# Side-chain replacements in a nanobody against 14 kDa phosphohistidine phosphatase

The nanobody covers a compact surface near the C-terminus of its target, the 14 kDa phosphohistidine phosphatase from Sar. This surface comprises one face of a helix, the loop that follows it and neighbouring strand residues. All structures and outcomes here come from computed predictions, with no affinity measured.

Target sequence: MASSGPTTNAQDQAEAAAMRKGEGRGGTIAGLPPCAIEDGLQKYVLIQVGEGHLVRGAVSAAYHRDAAQPCVEQLSALGVDYEVLGGGRIALDRASKSIKIYGFSYGFPWQGRPRHDITADVVQAHFPGWTVTTSDEGY

Starting nanobody: QVQLVESGGGLVQPGGRLRLSCAASGFIYNLWVMQWYRQSPGTERELVAAISNDGIVTDYGDSVKGRFTISRDNAKTTVYLEMNSLKPEDTATYYCSALRHTTQYWGRGTQVTVSS

Structure prediction before any mutation:
Amino acid sequence: MASSGPTTNAQDQAEAAAMRKGEGRGGTIAGLPPCAIEDGLQKYVLIQVGEGHLVRGAVSAAYHRDAAQPCVEQLSALGVDYEVLGGGRIALDRASKSIKIYGFSYGFPWQGRPRHDITADVVQAHFPGWTVTTSDEGY
Amino acid sequence: QVQLVESGGGLVQPGGRLRLSCAASGFIYNLWVMQWYRQSPGTERELVAAISNDGIVTDYGDSVKGRFTISRDNAKTTVYLEMNSLKPEDTATYYCSALRHTTQYWGRGTQVTVSS
């Protein structure tokens, strides 16, 4: 059933809360790219793993948990401690080589201020010649 | 104090080669993307090459792909630009830049002149 837009509901928030933090068995990440995002407008999540961070975005995600789920499953299978820190949107425009990072997620609310600055560092490292900006509106 | 000091510029014949260096200090170098830009009189600065903080991902301007190579040595806090098959249109002031998020630092530049 198609949703009316990129919003949330009680079920989404409950499922997002359940996957927000994982305690592992001493596993480590290997072969997981720090940044996996797509061309266009997408939901994204920022995931903390140890002192490092992973950025995951998906144009097809109806909810932020949809953008997080493949990576959370990979981390759980690897036995890695992680926490989804929050989410928002990424607008990637390949023609202009620009990326804008903004917004928020009701499913994964930021604890404190949004950390789009961390996301921007991860994204910039994957796109070192691109213009990467964040929006400070409402934060 | 942030400092980016370029060196290695000079006069070279068409088809020649040069290696530029940029020594960096005053910031945590391993966290920053490093870039080379160039500017000819009457034009805007243009990106020549960029390299991620860990050195794994690079990007190049279309006019220099296949001829220029960017690299970095994080232990020496230095970024390099190897320039091969130089052409007169590569004549410009070359600037080292460090970028993190929205903060960008610039060096003073080094002149490269490609002429017979």

Residues are numbered sequentially along each chain, without an antibody numbering scheme. At the start, the binder's CDR3 lies against target helix residues Asp117, Ala120, Asp121 and Gln124. Binder residues Val33, Gln35, Ala50 and Val57 gather around target Pro128 in the loop, and binder Asp59 forms a salt bridge with target Lys97. Each mutant is compared with the parent sequence, meaning the best design up to that point.

## 1. His101→Phe

The CDR3 replacement His101→Phe is expected to help. Histidine rests against target Asp117, Ala120 and Thr134 and forms a hydrogen bond to Thr134. Phenylalanine gives up that bond but also reaches target Asp121, Val132 and Thr133, and gains a backbone hydrogen bond to Asp121. Elsewhere, binder Asp59 meets target Gly129, while binder Ser52 leaves target Ala125. The new bond or the broader contact may account for the gain. Phe101 is carried forward.

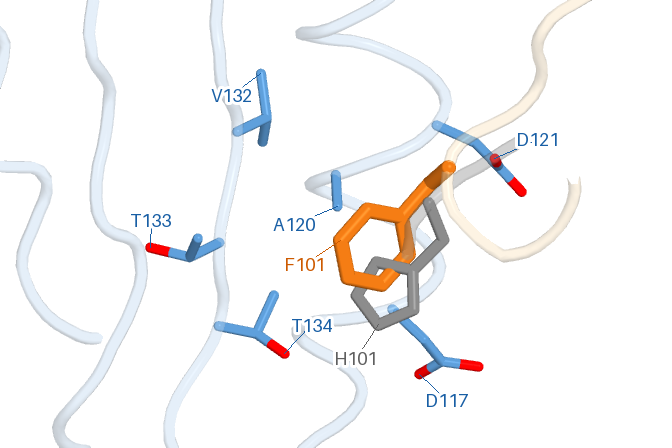
His101→Phe near target Asp117, Asp121 and Thr134, with the old side chain gray, the new one orange and target residues blue. The close-ups each come from a single predicted structure, whose polar contacts are dashed; only those that persist from model to model count as bonds in the text.

## 2. Leu99→Arg

With Leu99→Arg in CDR3, the mutant is predicted to bind much more weakly. Leucine lies against Gln124 of the target helix, whereas the arginine mutant cannot be placed reliably, so its contacts are unknown. A long, charged side chain may be a poor substitute for compact hydrocarbon here. Leu99 stays.

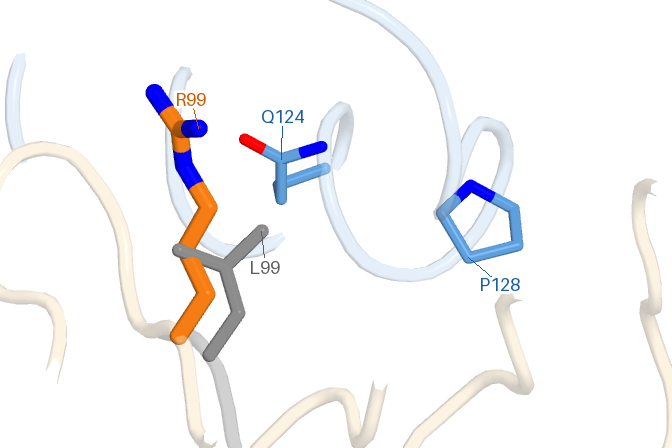
Leu99→Arg beside target Gln124 and Pro128.

## 3. Arg100→Met

Arg100→Met, also in CDR3, is expected to hurt greatly. Arginine forms a salt bridge with target Asp121, and with methionine no dependable binding geometry emerges. Methionine is long and flexible but uncharged, which suggests that this acidic part of the helix needs a positive partner. The parent sequence keeps Arg100.

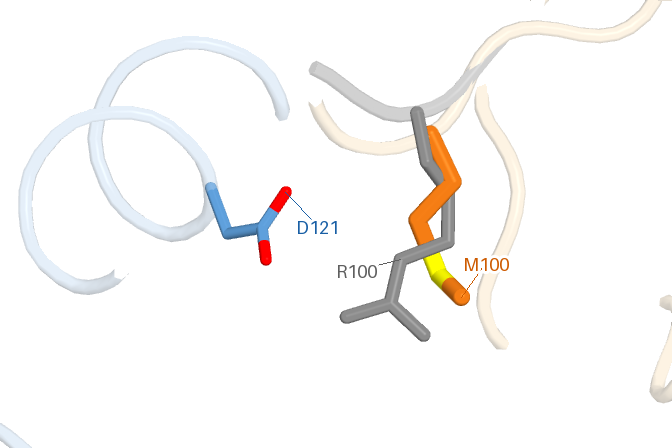
Arg100→Met with target Asp121.

## 4. Phe101→Ser

The Phe101→Ser mutant is predicted to bind more tightly. Serine gives up the ring's packing across the target helix and strand, but keeps the backbone hydrogen bond to target Asp121 and adds one from its hydroxyl to the same residue. Binder Ser52 also regains contact with target Ala125. A small hydrogen-bond donor appears to suit this acidic patch better than a broad hydrophobic ring. Ser101 enters the parent sequence.

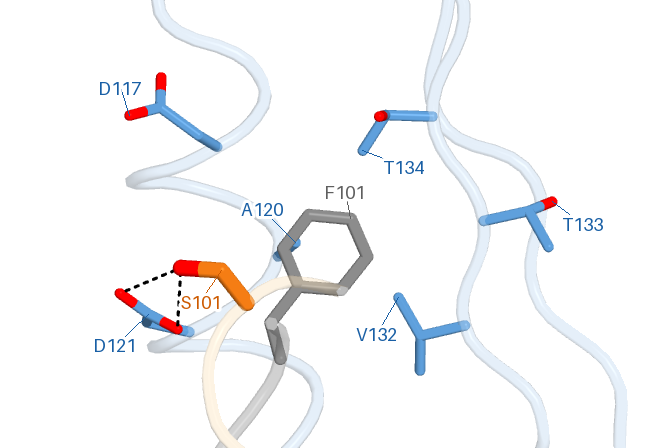
Phe101→Ser among target Asp117, Ala120, Asp121, Val132, Thr133 and Thr134.

## 5. Ser52→Thr

Far weaker binding is predicted for Ser52→Thr in CDR2. Serine touches Ala125 near the end of the target helix, and the threonine mutant has no well-defined placement. Threonine retains the hydroxyl and adds only a methyl group, so the site may have little room for a branched side chain. Ser52 is retained.

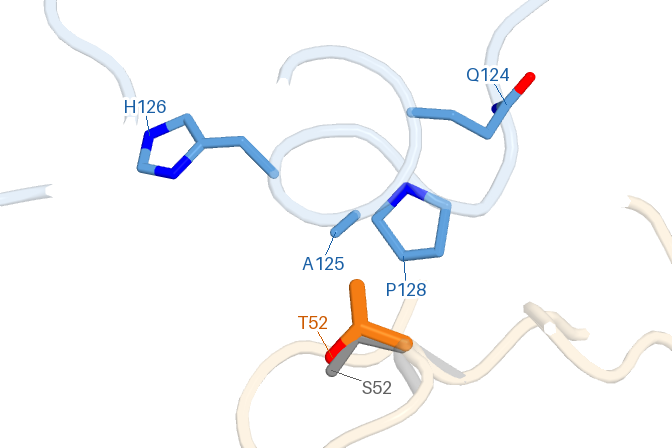
Ser52→Thr near target Gln124, Ala125, His126 and Pro128.

## 6. Ala50→Val

The CDR2 replacement Ala50→Val is expected to hurt badly. Alanine's methyl group sits against target Pro128, while the complex with valine is too uncertain to interpret. Because binder Val33 and Val57 already contact the same proline, extra bulk plausibly keeps it from settling among them. Ala50 remains.

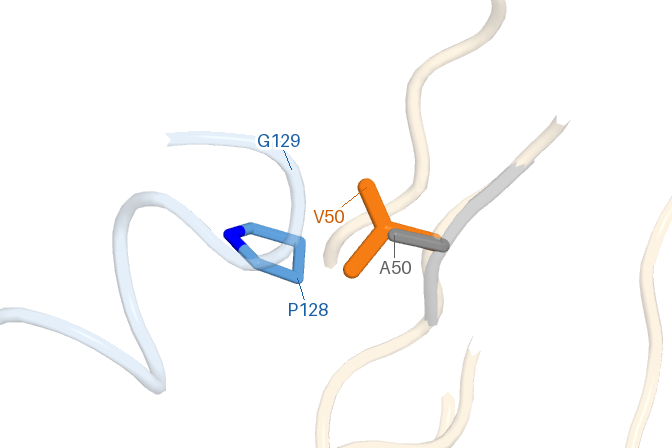
Ala50→Val beside target Pro128 and Gly129.

## 7. Ser52→Asp

Ser52→Asp gives a mutant predicted to bind much more weakly. No trustworthy arrangement shows what becomes of serine's contact with target Ala125. Aspartate would bring a charge beside a nonpolar methyl group, and like threonine it is larger than serine. Limited space would explain both results. The parent sequence is unchanged.

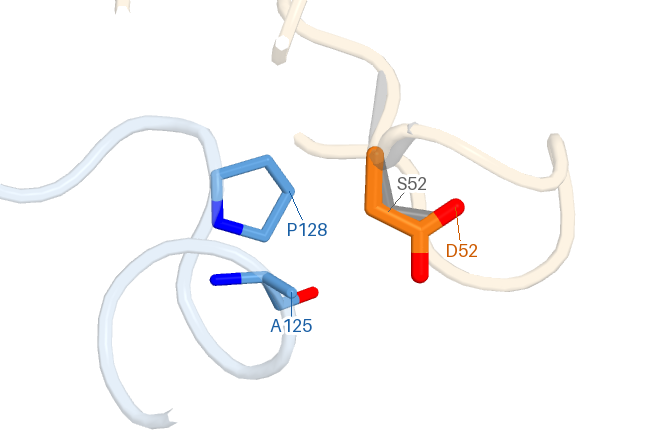
Ser52→Asp with target Ala125 and Pro128.

## 8. Ser52→Thr and Asn53→Pro

Together, Ser52→Thr and Asn53→Pro in CDR2 are expected to hurt severely. In the parent sequence, Ser52 contacts target Ala125 and Asn53 only grazes it. The mutant's position on the target is unresolved. Proline restricts the backbone and could reshape the loop, but threonine alone already carries a large penalty, so proline's effect cannot be separated. Neither replacement is kept.

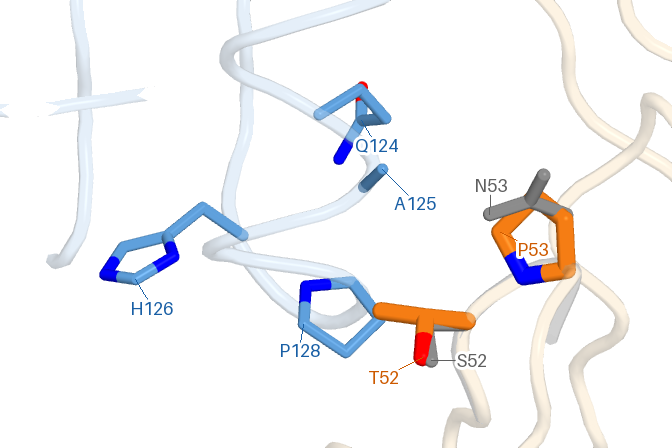
Ser52→Thr and Asn53→Pro near target Gln124, Ala125, His126 and Pro128.

## 9. Leu99→Phe and Ser101→Phe

The mutant carrying Leu99→Phe and Ser101→Phe is predicted to bind far more weakly. The original residues contact target Gln124 and hydrogen-bond to target Asp121, respectively, and the new rings cannot be assigned reliable contacts. Phenylalanine at 101 is already less favorable than serine, though compatible with a defined complex. A second ring at 99 may crowd CDR3 against the helix, but it is not tested alone. Both replacements are dropped.

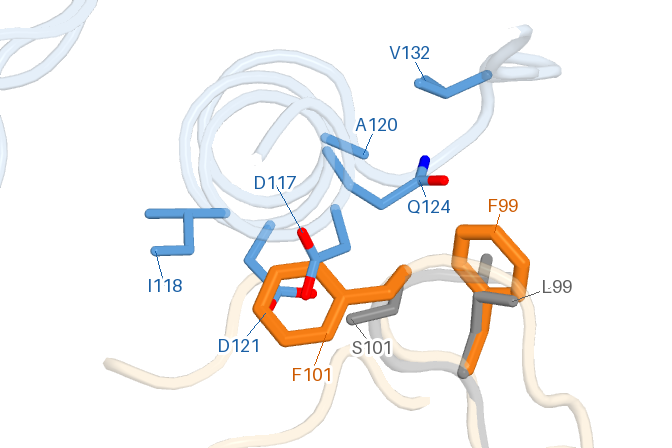
Leu99→Phe and Ser101→Phe with target residues including Asp117, Asp121 and Gln124.

## 10. Leu47→Pro

In the framework, Leu47→Pro is expected to hurt greatly. Leucine lies against Gly129 of the target loop, and the proline mutant yields no convincing complex. Proline has a shorter reach and lacks a backbone amide hydrogen, so it may both remove the contact and disturb the framework. Leu47 stays.

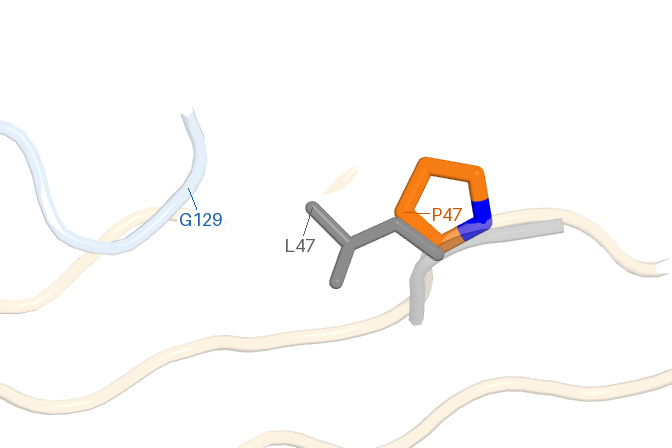
Leu47→Pro beside target Gly129.

## 11. Leu99→Asn and Ser101→His

Combining Leu99→Asn with Ser101→His leads to much weaker predicted binding. The parent sequence uses these positions to engage target Gln124 and Asp121, and the mutant's contacts cannot be established. Asparagine replaces a hydrophobic surface with a polar amide, while histidine puts a ring in place of a small hydroxyl. Either or both could be responsible, and neither is adopted.

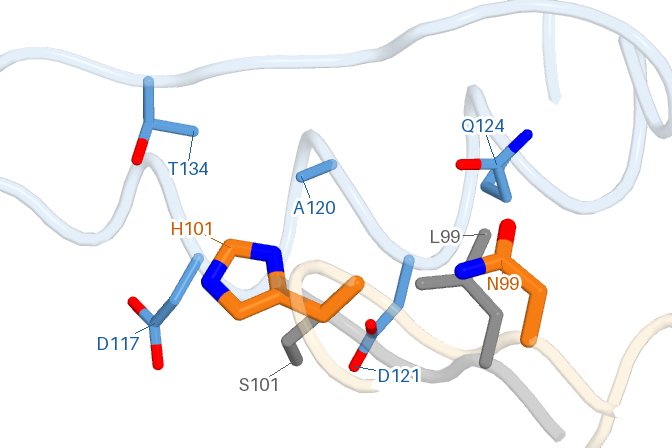
Leu99→Asn and Ser101→His near target Asp117, Ala120, Asp121, Gln124 and Thr134.

## 12. Ser101→Gly

Ser101→Gly is expected to hurt by a wide margin. Glycine preserves the backbone hydrogen bond to target Asp121 but loses the one made by serine's hydroxyl. It also offers none of phenylalanine's packing and may loosen CDR3. Small size alone therefore seems insufficient to explain serine's advantage. Ser101 is retained.

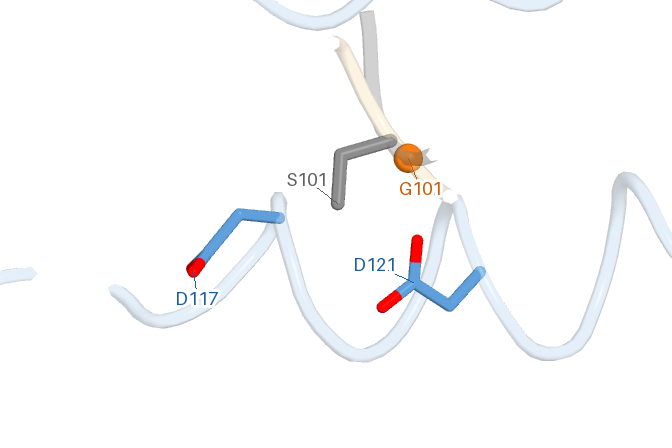
Ser101→Gly with target Asp117 and Asp121.

## 13. Leu99→Ile and Arg100→Lys

With Leu99→Ile and Arg100→Lys, the nanobody is predicted to bind more tightly. Isoleucine maintains the contact with target Gln124. Lysine preserves the salt bridge to target Asp121 and also packs against that residue. Elsewhere, the salt bridge between binder Asp59 and target Lys97 is lost.

Both replacements conserve chemical character while altering shape, which may let CDR3 fit the helix more closely. Their individual contributions are unknown, and both pass into the parent sequence.

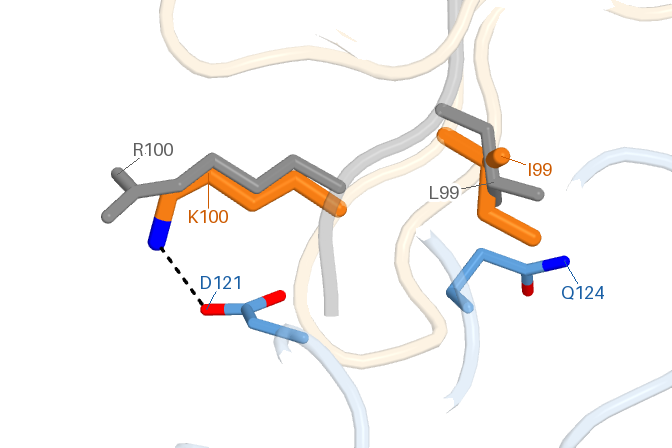
Leu99→Ile and Arg100→Lys beside target Asp121 and Gln124.

## 14. Leu47→His

The framework replacement Leu47→His is expected to hurt. Histidine touches target Gly129 as leucine does, and binder Asp59 recovers its salt bridge with target Lys97, so the contacts do not explain the decline. One possibility is that a flexible aliphatic side chain suits this spot better than a polar ring. The parent sequence keeps Leu47.

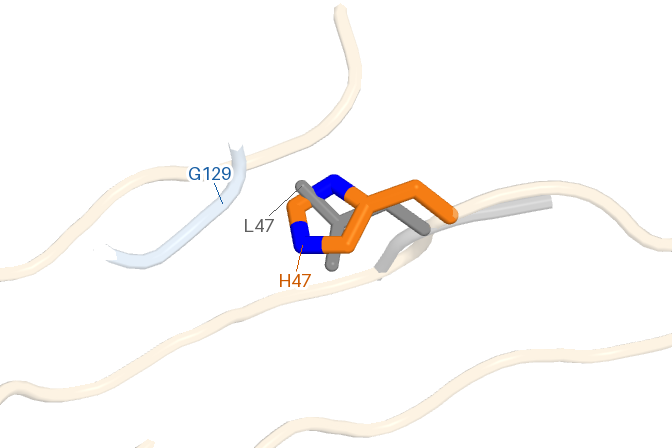
Leu47→His with target Gly129.

## 15. Ser101→His

The Ser101→His mutant is predicted to bind more weakly. Like serine, histidine makes backbone and side-chain hydrogen bonds to target Asp121, and it adds packing against target Asp117 and Asp121. These contacts give no clear reason for the loss, although fitting a ring here may carry a cost, consistent with serine's advantage over phenylalanine. Ser101 remains.

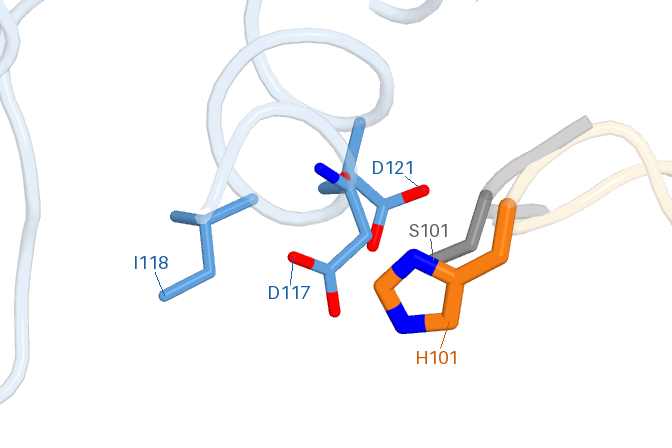
Ser101→His near target Asp117, Ile118 and Asp121.

## The resulting design

The best design is mutant 13, which differs from the start by Leu99→Ile, Arg100→Lys and His101→Ser. It is predicted to bind far more tightly than the starting nanobody, and its interface is modelled with confidence.

Final sequence: QVQLVESGGGLVQPGGRLRLSCAASGFIYNLWVMQWYRQSPGTERELVAAISNDGIVTDYGDSVKGRFTISRDNAKTTVYLEMNSLKPEDTATYYCSAIKSTTQYWGRGTQVTVSS

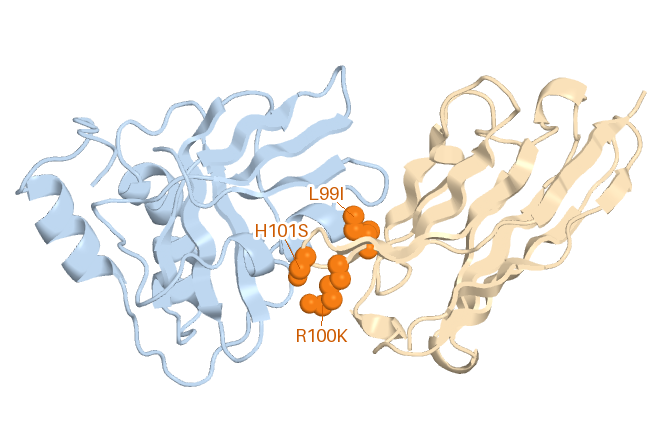
The whole final complex, with the target pale blue, the binder pale orange and side chains that differ from the start as orange spheres.

## What this target wants from a binder

Along the target helix, the predictions favor a branched aliphatic residue at binder position 99 against Gln124, a positive charge at 100 paired with Asp121, and a small hydrogen-bond donor at 101 directed at the same aspartate. Ile99, Lys100 and Ser101 are the best combination tried, and beside them binder Thr102 touches target Thr133.

Around the end of the helix and the loop, the predictions favor keeping the starting residues: small Ala50 against target Pro128, small Ser52 against target Ala125, and aliphatic Leu47 against target Gly129. Binder Val33 and Val57 also contact Pro128, and Gln35 hydrogen-bonds to its backbone, although these positions are not varied. The salt bridge from binder Asp59 to target Lys97 appears dispensable.

The predictions disfavor added bulk at binder positions 50 and 52, loss of the charge at 100, and proline or histidine at 47. Arginine at 99 is also unfavorable, as are the double mutants with phenylalanine or asparagine there. At 101, glycine and both rings fall short of serine, so a wider contact area does not by itself mean tighter predicted binding.